Researcher: The target is a STAS domain-containing protein from Terriglobus albidus, and the binder is a nanobody.

Target sequence: MTPMSIRKRAVNILQLPGQISSSSHAEILRRLKLAVQSGHPRFVLDCSRIEVMGAEEIQFILSCLEEAMKHNGDVRLAAVTPEARAVLQNAGISRLFEIYGSTESAIHSYQVRPASMAPLYSETAETQPDSEYAA

Starting nanobody: QVQLVESGGGLVQPGGSLRLSCAASGFTVGDLFMYWVRQAPGKGPEWLSHMFKSSGVSKYTDSVKGRFTISRDNAKNTLYLQMNSLKPDDTAVYYCVALDLPGGIDYYWGQGTQVTVSS

Folding the sequences together gives this model.
Amino acid sequence: MTPMSIRKRAVNILQLPGQISSSSHAEILRRLKLAVQSGHPRFVLDCSRIEVMGAEEIQFILSCLEEAMKHNGDVRLAAVTPEARAVLQNAGISRLFEIYGSTESAIHSYQVRPASMAPLYSETAETQPDSEYAA
Amino acid sequence: QVQLVESGGGLVQPGGSLRLSCAASGFTVGDLFMYWVRQAPGKGPEWLSHMFKSSGVSKYTDSVKGRFTISRDNAKNTLYLQMNSLKPDDTAVYYCVALDLPGGIDYYWGQGTQVTVSS
């Protein structure tokens, strides 16, 4: 079965529990890191079970995005309730994520915008020379 | 007690540059998720650039990507926004924000610094 080499961008789908505990945070993030290490840093987080978007959930999705971005990937959110979306907006982080009504729409979005979200710069060299993270 | 104080705003001509500073106290820069927001007259807030706490990875909105650079200096406990190629549309009050998540969702805002880009 060759012959037509279609470069598919693998998309990992993670269904989140309704609440993120410290143990579920560590386990899901570990799975995400393994996928990133395997060269698959593009994710959809299914948020359909999250009724209340609290500090633990926000910290978790930010950690996921950070990890994916370090490897030129992205995290896109699916099935975020209006209440949870308002929390993300009030926290000033909703624009970090593309948010879709369904997992299928979020998966399809990678065909349309197969994006690296990585920044051109991570830190100034003015007083703390740093390993630069490049886009 | 967390405090954020912005400075470095002013009047600048189109094409000019400014560097905004956000001096933090009550926490160590790098321990909280921080970002820059601006608010132009008659408009809602526009989140511009975010800096992730542990790695210093940064993300930019499309309108400023390539022109603005977020950075931090841990020794001075300060977050920066270097703004180049300024346009009249960049005229706004600029705020830095720190998001403190352990034990709740807490937002800390500075008082803002005015940036005016005008000939």
């Amino acid at each position: 079965m060759t012959p037509m080499s279609i470069r598919k961008r693998a998309v990992n789908i993670l269904q989140l529990p309704g609440q993120i505990s410290s143990s579920s945070h560590a386990e899901i993030l570990r799975r995400l890191k393994l996928a990133v290490q395997s060269g698959h840093p593009r994710f959809v987080l299914d948020c359909s079970r999250i009724e209340v978007m609290g500090a633990e959930e926000i910290q978790f999705i930010l950690s996921c995005l950070e990890e994916a971005m370090k490897h030129n990937g992205d995290v896109r959110l699916a099935a975020v309730t209006p209440e949870a979306r308002a929390v993300l907006q009030n926290a000033g982080i909703s624009r970090l994520f593309e948010i879709y009504g369904s997992t299928e729409s979020a998966i399809h979005s990678y065909q349309v915008r197969p994006a690296s979200m990585a920044p051109l710069y991570s830190e100034t060299a003015e007083t703390q020379p740093d390993s630069e993270y490049a886009a | 007690q967390v405090q954020l104080v912005e400075s470095g705003g002013g009047l600048v001509q189109p094409g000019g540059s400014l560097r905004l500073s956000c001096a933090a106290s009550g926490f160590t820069v790098g321990d909280l998720f921080m970002y820059w927001v601006r608010q132009a007259p008659g408009k809602g807030p526009e989140w511009l650039s975010h800096m992730f706490k542990s790695s210093g990875v940064s993300k930019y909105t499309d309108s400023v990507k390539g022109r603005f650079t977020i950075s931090r200096d841990n020794a001075k406990n300060t977050l920066y926004l270097q703004m180049n190629s300024l346009k009249p549309d960049d005229t706004a009050v600029y705020y830095c924000v720190a998001l403190d998540l352990p034990g709740g969702i807490d937002y800390y805002w500075g008082q803002g610094t005015q940036v005016t880009v005008s000939s």

Where do they meet?

Modeller: At a mostly helical site, where the target's hydrophobic Ile58, Leu62, Met69 and Leu96 are accompanied by charged Glu66 and Lys70 and accessible backbone around Ala91. Numbering is sequential along each chain, without an antibody scheme. All structures and binding effects here are computed, and none has been tested experimentally. Each candidate is compared with the reference, the best design so far.

Researcher: What about Phe33Ile/Met51Ser? Phe33 in CDR1 touches target Leu62, Ile93 and Leu96, while Met51 in CDR2 has no steady contact.

Modeller: The pair is expected to reduce affinity greatly. Ile33 keeps only Leu62, the nanobody shifts, and its His50 loses a hydrogen bond to target Gly92. Those losses need not be the cause, since Met51 may support the loop from within.

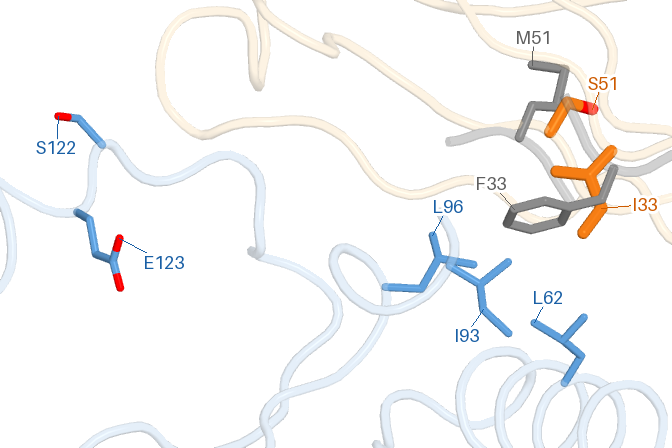
Phe33Ile/Met51Ser near target Leu62, Ile93 and Leu96, with old side chains gray, new ones orange and target residues blue. Dashes in these pictures mark polar contacts in a single prediction; some don't hold up in repeat predictions, and the text doesn't count them.

Researcher: And Gly56Asp/Leu101Ile? Gly56 in CDR2 has no regular partner, and Leu101 in CDR3 rests against target Ala55, Ile58 and Gln59.

Modeller: That candidate is a poorer predicted binder. The pose moves and Ile101 misses Ile58. Branching nearer the backbone may fit less well, or losing glycine may strain CDR2.

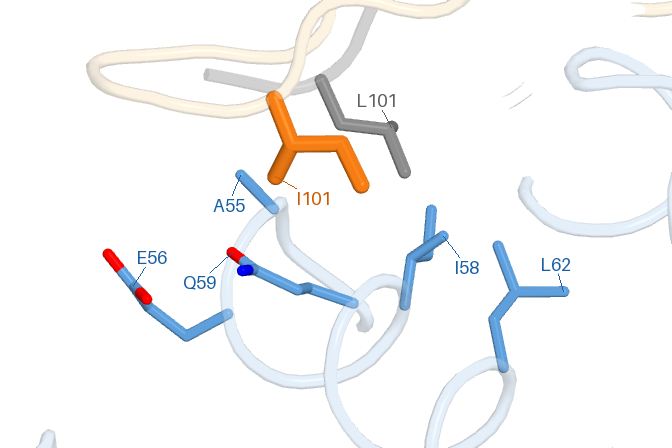
Leu101Ile beside target Ala55, Ile58 and Gln59.

Researcher: Phe33Trp/Phe52Tyr changes two rings: Phe33, against target Leu62, Ile93 and Leu96, and CDR2's Phe52, against target Leu62, Leu65, Glu66 and Met69. What follows?

Modeller: It is predicted to destabilize the complex severely. No reliable pose emerges, so crowding by the larger side chains is only a guess.

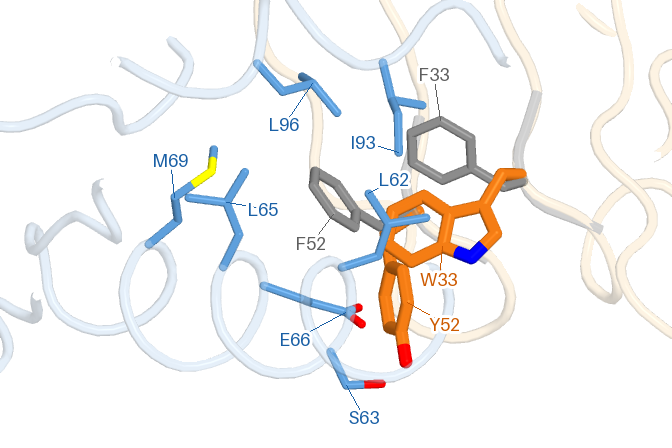
Phe33Trp/Phe52Tyr laid onto the reference pose, near target Leu62, Glu66, Met69 and Leu96.

Researcher: How about Leu99Val/Ile105Tyr in CDR3? Leu99 touches target Ala91, and Ile105 covers target Gly54, Ala55 and Ile58.

Modeller: This is a far poorer predicted binder, and its placement is too uncertain to assign contacts. Valine may be too short, or tyrosine too bulky.

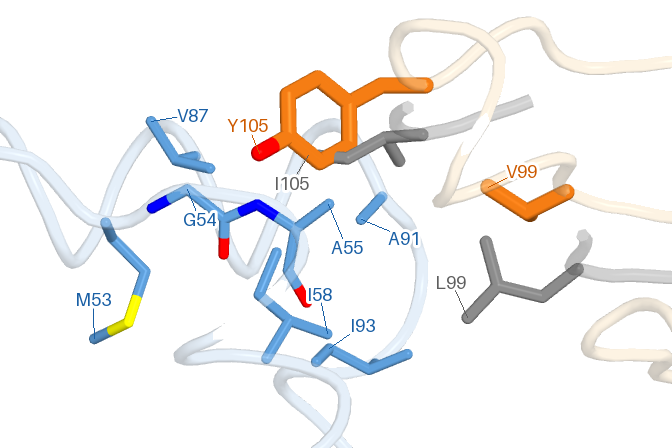
Leu99Val/Ile105Tyr with target Gly54, Ala55, Ile58 and Ala91.

Researcher: What of Ser55Glu/Ser58Thr in CDR2? Ser55 has no steady contact, and Ser58 grazes target Met69.

Modeller: These swaps are expected to enhance affinity, and both enter the reference. Their own contacts are unchanged, but binder Ser54 gains a hydrogen bond to target Lys70. They may settle the loop, or glutamate may attract that lysine from a distance.

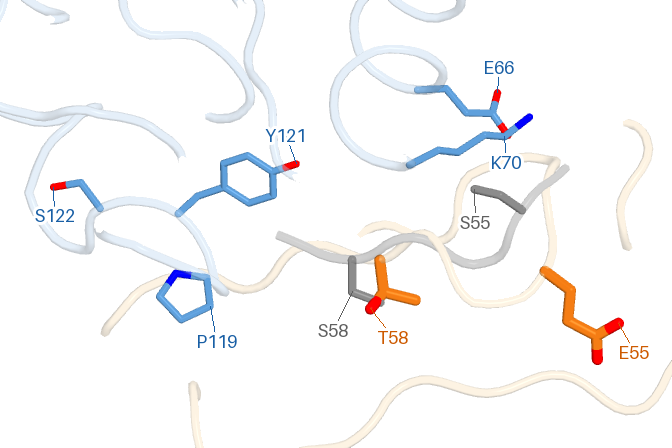
Ser55Glu/Ser58Thr near target Glu66 and Lys70.

Researcher: And Val57Ile/Tyr107Gln? Val57 in CDR2 now meets target Glu66, Met69 and Lys70, while Tyr107 in CDR3 lies against target Asn90 and Ala91.

Modeller: Together they are predicted to stabilize the complex, and both are kept. Ile57 retains the same partners, while Gln107 touches Ala91 and hydrogen-bonds to the backbone of Asn90 and Ala91. A flexible amide probably suits that backbone, though isoleucine's extra carbon could also contribute.

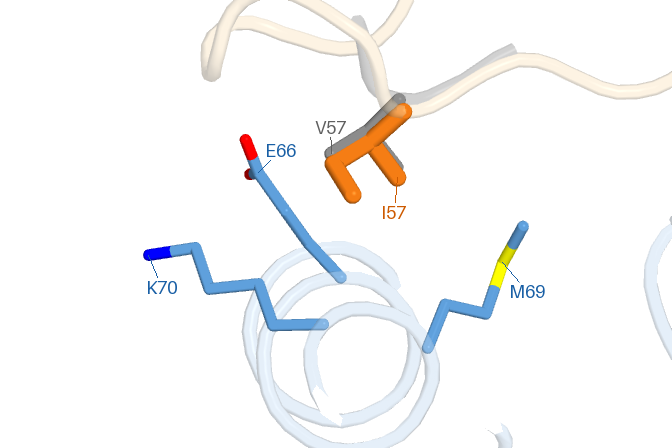
Val57Ile beside target Glu66, Met69 and Lys70.

Researcher: What does Gly30Ser/Phe33Asn do in CDR1? Gly30 has no regular partner, and Phe33 still touches target Leu62, Ile93 and Leu96.

Modeller: It gives a better predicted binder, which becomes the reference. Ser30 makes no steady contact and Asn33 only brushes Leu62. The nanobody shifts: its framework Trp47 moves from target Gly92 to Arg95 and Leu96, and its His50 loses the bond to Gly92. The new seating may compensate for the missing ring, but neither swap can be credited alone.

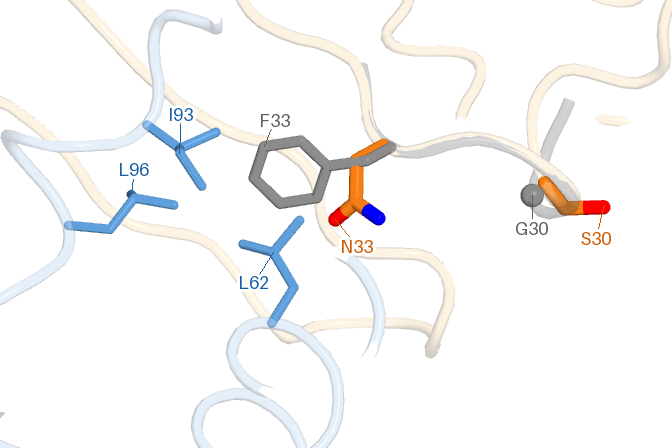
Gly30Ser/Phe33Asn with target Leu62, Ile93 and Leu96.

Researcher: How about Phe52Tyr/Ile105Glu? Phe52 now contacts target Leu65, Glu66, Met69 and Leu96, and Ile105 covers target Gly54, Ala55 and Ile58.

Modeller: A large reduction in affinity is expected, with no dependable pose. Adding a hydroxyl and a charge to largely nonpolar patches may cost hydration without supplying new partners.

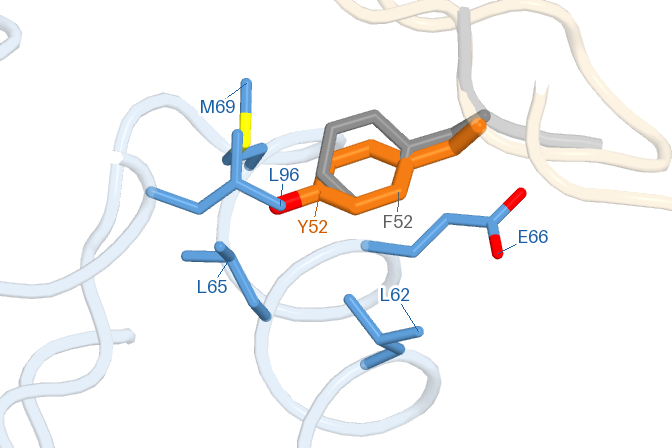
Phe52Tyr laid onto the reference pose, among target Leu65, Glu66, Met69 and Leu96.

Researcher: And Lys53His/Leu101Phe? The backbone of CDR2's Lys53 hydrogen-bonds to target Glu66, while Leu101 meets target Ala55, Ile58 and Gln59.

Modeller: This candidate is predicted to destabilize the complex. Phe101 keeps those partners and adds target Leu62, but the pose shifts and His53 has no steady contact. The lost bond may outweigh the added packing.

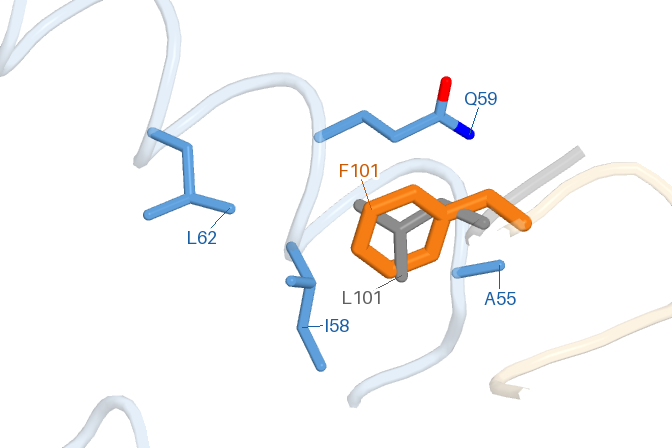
Leu101Phe beside target Ala55, Ile58, Gln59 and Leu62.

Researcher: What about Tyr35Glu/Gly104Asn? Tyr35 in CDR1 hydrogen-bonds to the target's Ala91 backbone and rests on Gly92. Gly104 in CDR3 skims target Ala55.

Modeller: It is a much poorer predicted binder. Glu35 forms a salt bridge with target Arg95 instead, and Asn104 has no steady contact. As the pose moves, binder Phe52, Leu101 and Gln107 each lose some packing, which the charge pair apparently cannot repay.

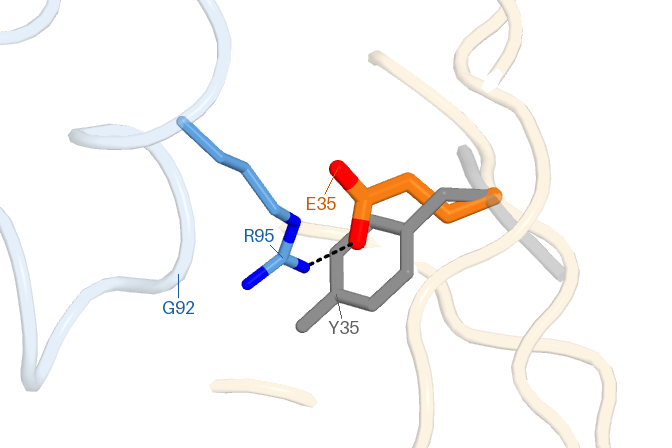
Tyr35Glu near target Gly92 and Arg95, with the old binder laid onto the new pose.

Researcher: And Ser54Thr/Leu99Val? Ser54 hydrogen-bonds to target Glu66 and Lys70, while Leu99 lightly touches target Ile58, Leu62, Ala91 and Ile93.

Modeller: They are expected to reduce affinity sharply. Thr54 keeps its bonds to Glu66 but merely touches Lys70, and Val99 grazes only Ala91. Binder Tyr35 also loses its hold on target Ala91 and Gly92. Even modest shape changes seem able to disturb these hydrogen bonds.

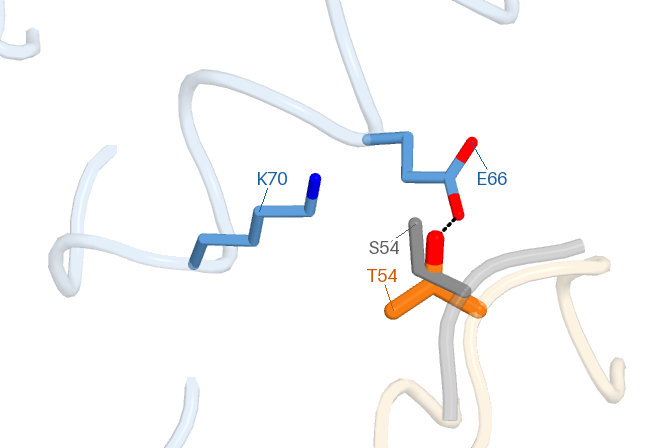
Ser54Thr beside target Glu66 and Lys70.

Researcher: What happens with Lys53Arg/Leu99Phe, given Lys53's backbone bond to target Glu66 and those light contacts of Leu99?

Modeller: Strong destabilization of the complex is predicted. Phe99 presses against target Ile58, Leu62, Ala91 and Ile93, while Arg53 loses the bond and only brushes target Gln59, Ser63 and Glu66. That loss or crowding by the ring may matter, but the contacts do not fully explain so large an effect.

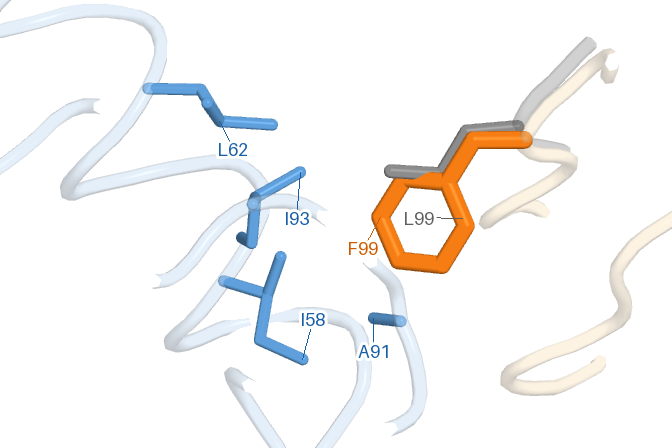
Leu99Phe among target Ile58, Leu62, Ala91 and Ile93.

Researcher: How about Tyr35Leu/Ser54His? Tyr35 engages target Ala91 and Gly92, and Ser54 bonds to target Glu66 and Lys70.

Modeller: The result is a far poorer predicted binder. Leu35 touches Gly92 but has no hydroxyl for Ala91, and His54 loses steady contact. Binder Glu55 pairs with Lys70 yet approaches the like-charged Glu66, while binder Phe52 leaves target Met69 and Leu96 for Leu62. Losing both polar anchors is the likely cost.

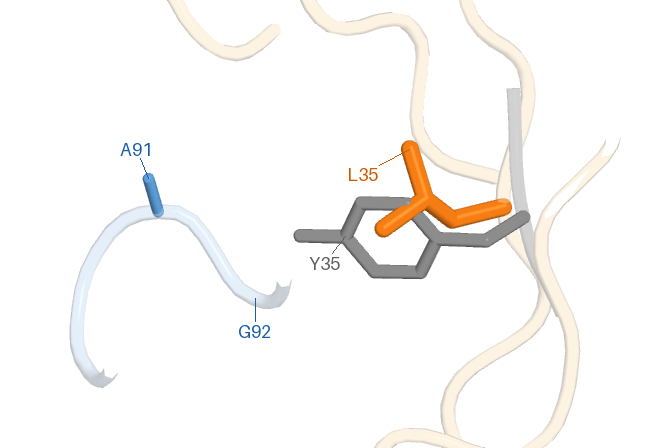
Tyr35Leu beside target Ala91 and Gly92.

Researcher: And Ser54Gly/Leu99Phe? Again, the serine bonds to target Glu66 and Lys70, and the leucine skims the hydrophobic patch.

Modeller: This is expected to reduce affinity greatly. In a shifted pose, binder Gly54 has no steady contact and Phe99 meets target Ile58 and Ala91. Binder Glu55 gains a salt bridge to Lys70, but binder Lys53 loses its bond to Glu66. The additions probably cannot replace the CDR2 hydrogen bonds.

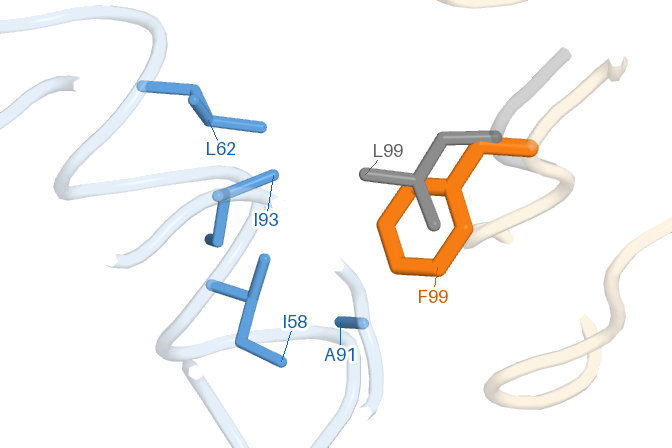
Leu99Phe with target Ile58, Leu62, Ala91 and Ile93.

Researcher: What of Tyr35Val/Phe52Leu? Tyr35 meets target Ala91 and Gly92, and Phe52 spans target Leu65, Glu66, Met69 and Leu96.

Modeller: The pair is predicted to destabilize the complex severely. The nanobody moves, leaving Val35 grazing target Tyr121 and Leu52 against target Leu62 and Glu66. Binder Lys53 and Ser54 lose hydrogen bonds to Glu66. The smaller side chains probably cannot maintain the earlier seating.

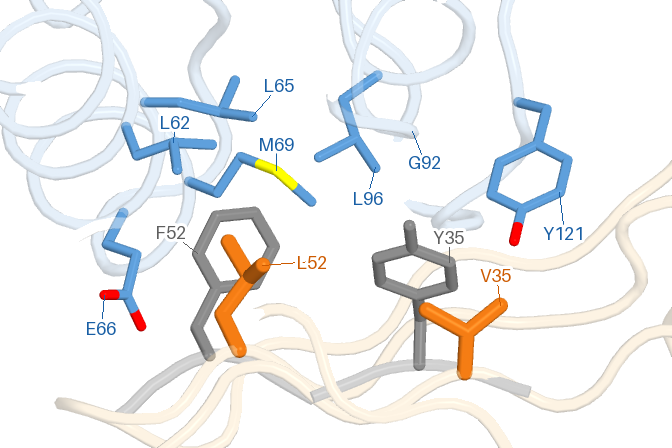
Tyr35Val/Phe52Leu near target Leu62, Glu66, Met69, Leu96 and Tyr121.

Researcher: Which design is best overall?

Modeller: The reference carrying Gly30Ser/Phe33Asn/Ser55Glu/Val57Ile/Ser58Thr/Tyr107Gln. It is a far better predicted binder than the start, with a confidently modelled interface.

Final nanobody: QVQLVESGGGLVQPGGSLRLSCAASGFTVSDLNMYWVRQAPGKGPEWLSHMFKSEGITKYTDSVKGRFTISRDNAKNTLYLQMNSLKPDDTAVYYCVALDLPGGIDQYWGQGTQVTVSS

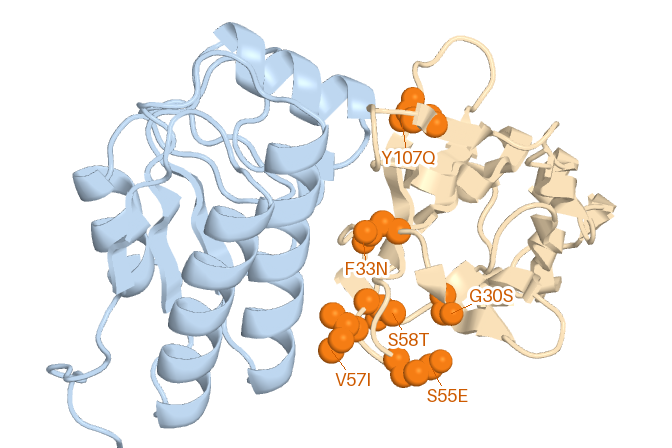
The final complex, with the target pale blue, the binder pale orange and side chains that differ from the start as orange spheres.

Researcher: What does this target want from a binder?

Modeller: The predictions favor nonpolar packing combined with well-placed hydrogen bonds. Binder Trp47, His50, Phe52, Ile57 and Lys59 cover the region around target Met69 and Leu96, while binder Leu101 and Ile105 cover target Ala55 and Ile58. A small hydroxyl side chain, binder Ser54, suits target Glu66 and Lys70, supported by binder Lys53's backbone. Binder Tyr35 and Gln107 supply donors to the target backbone around Ala91, and binder position 33 needs no ring.

Because the swaps come in pairs, individual blame is uncertain. Still, the predictions favor keeping the binder's Tyr35, Phe52, Ser54 and Leu99, avoiding bulk or charge at its position 105, and not trading its hydrogen bonds to target Glu66 and Ala91 for extra packing or a salt bridge.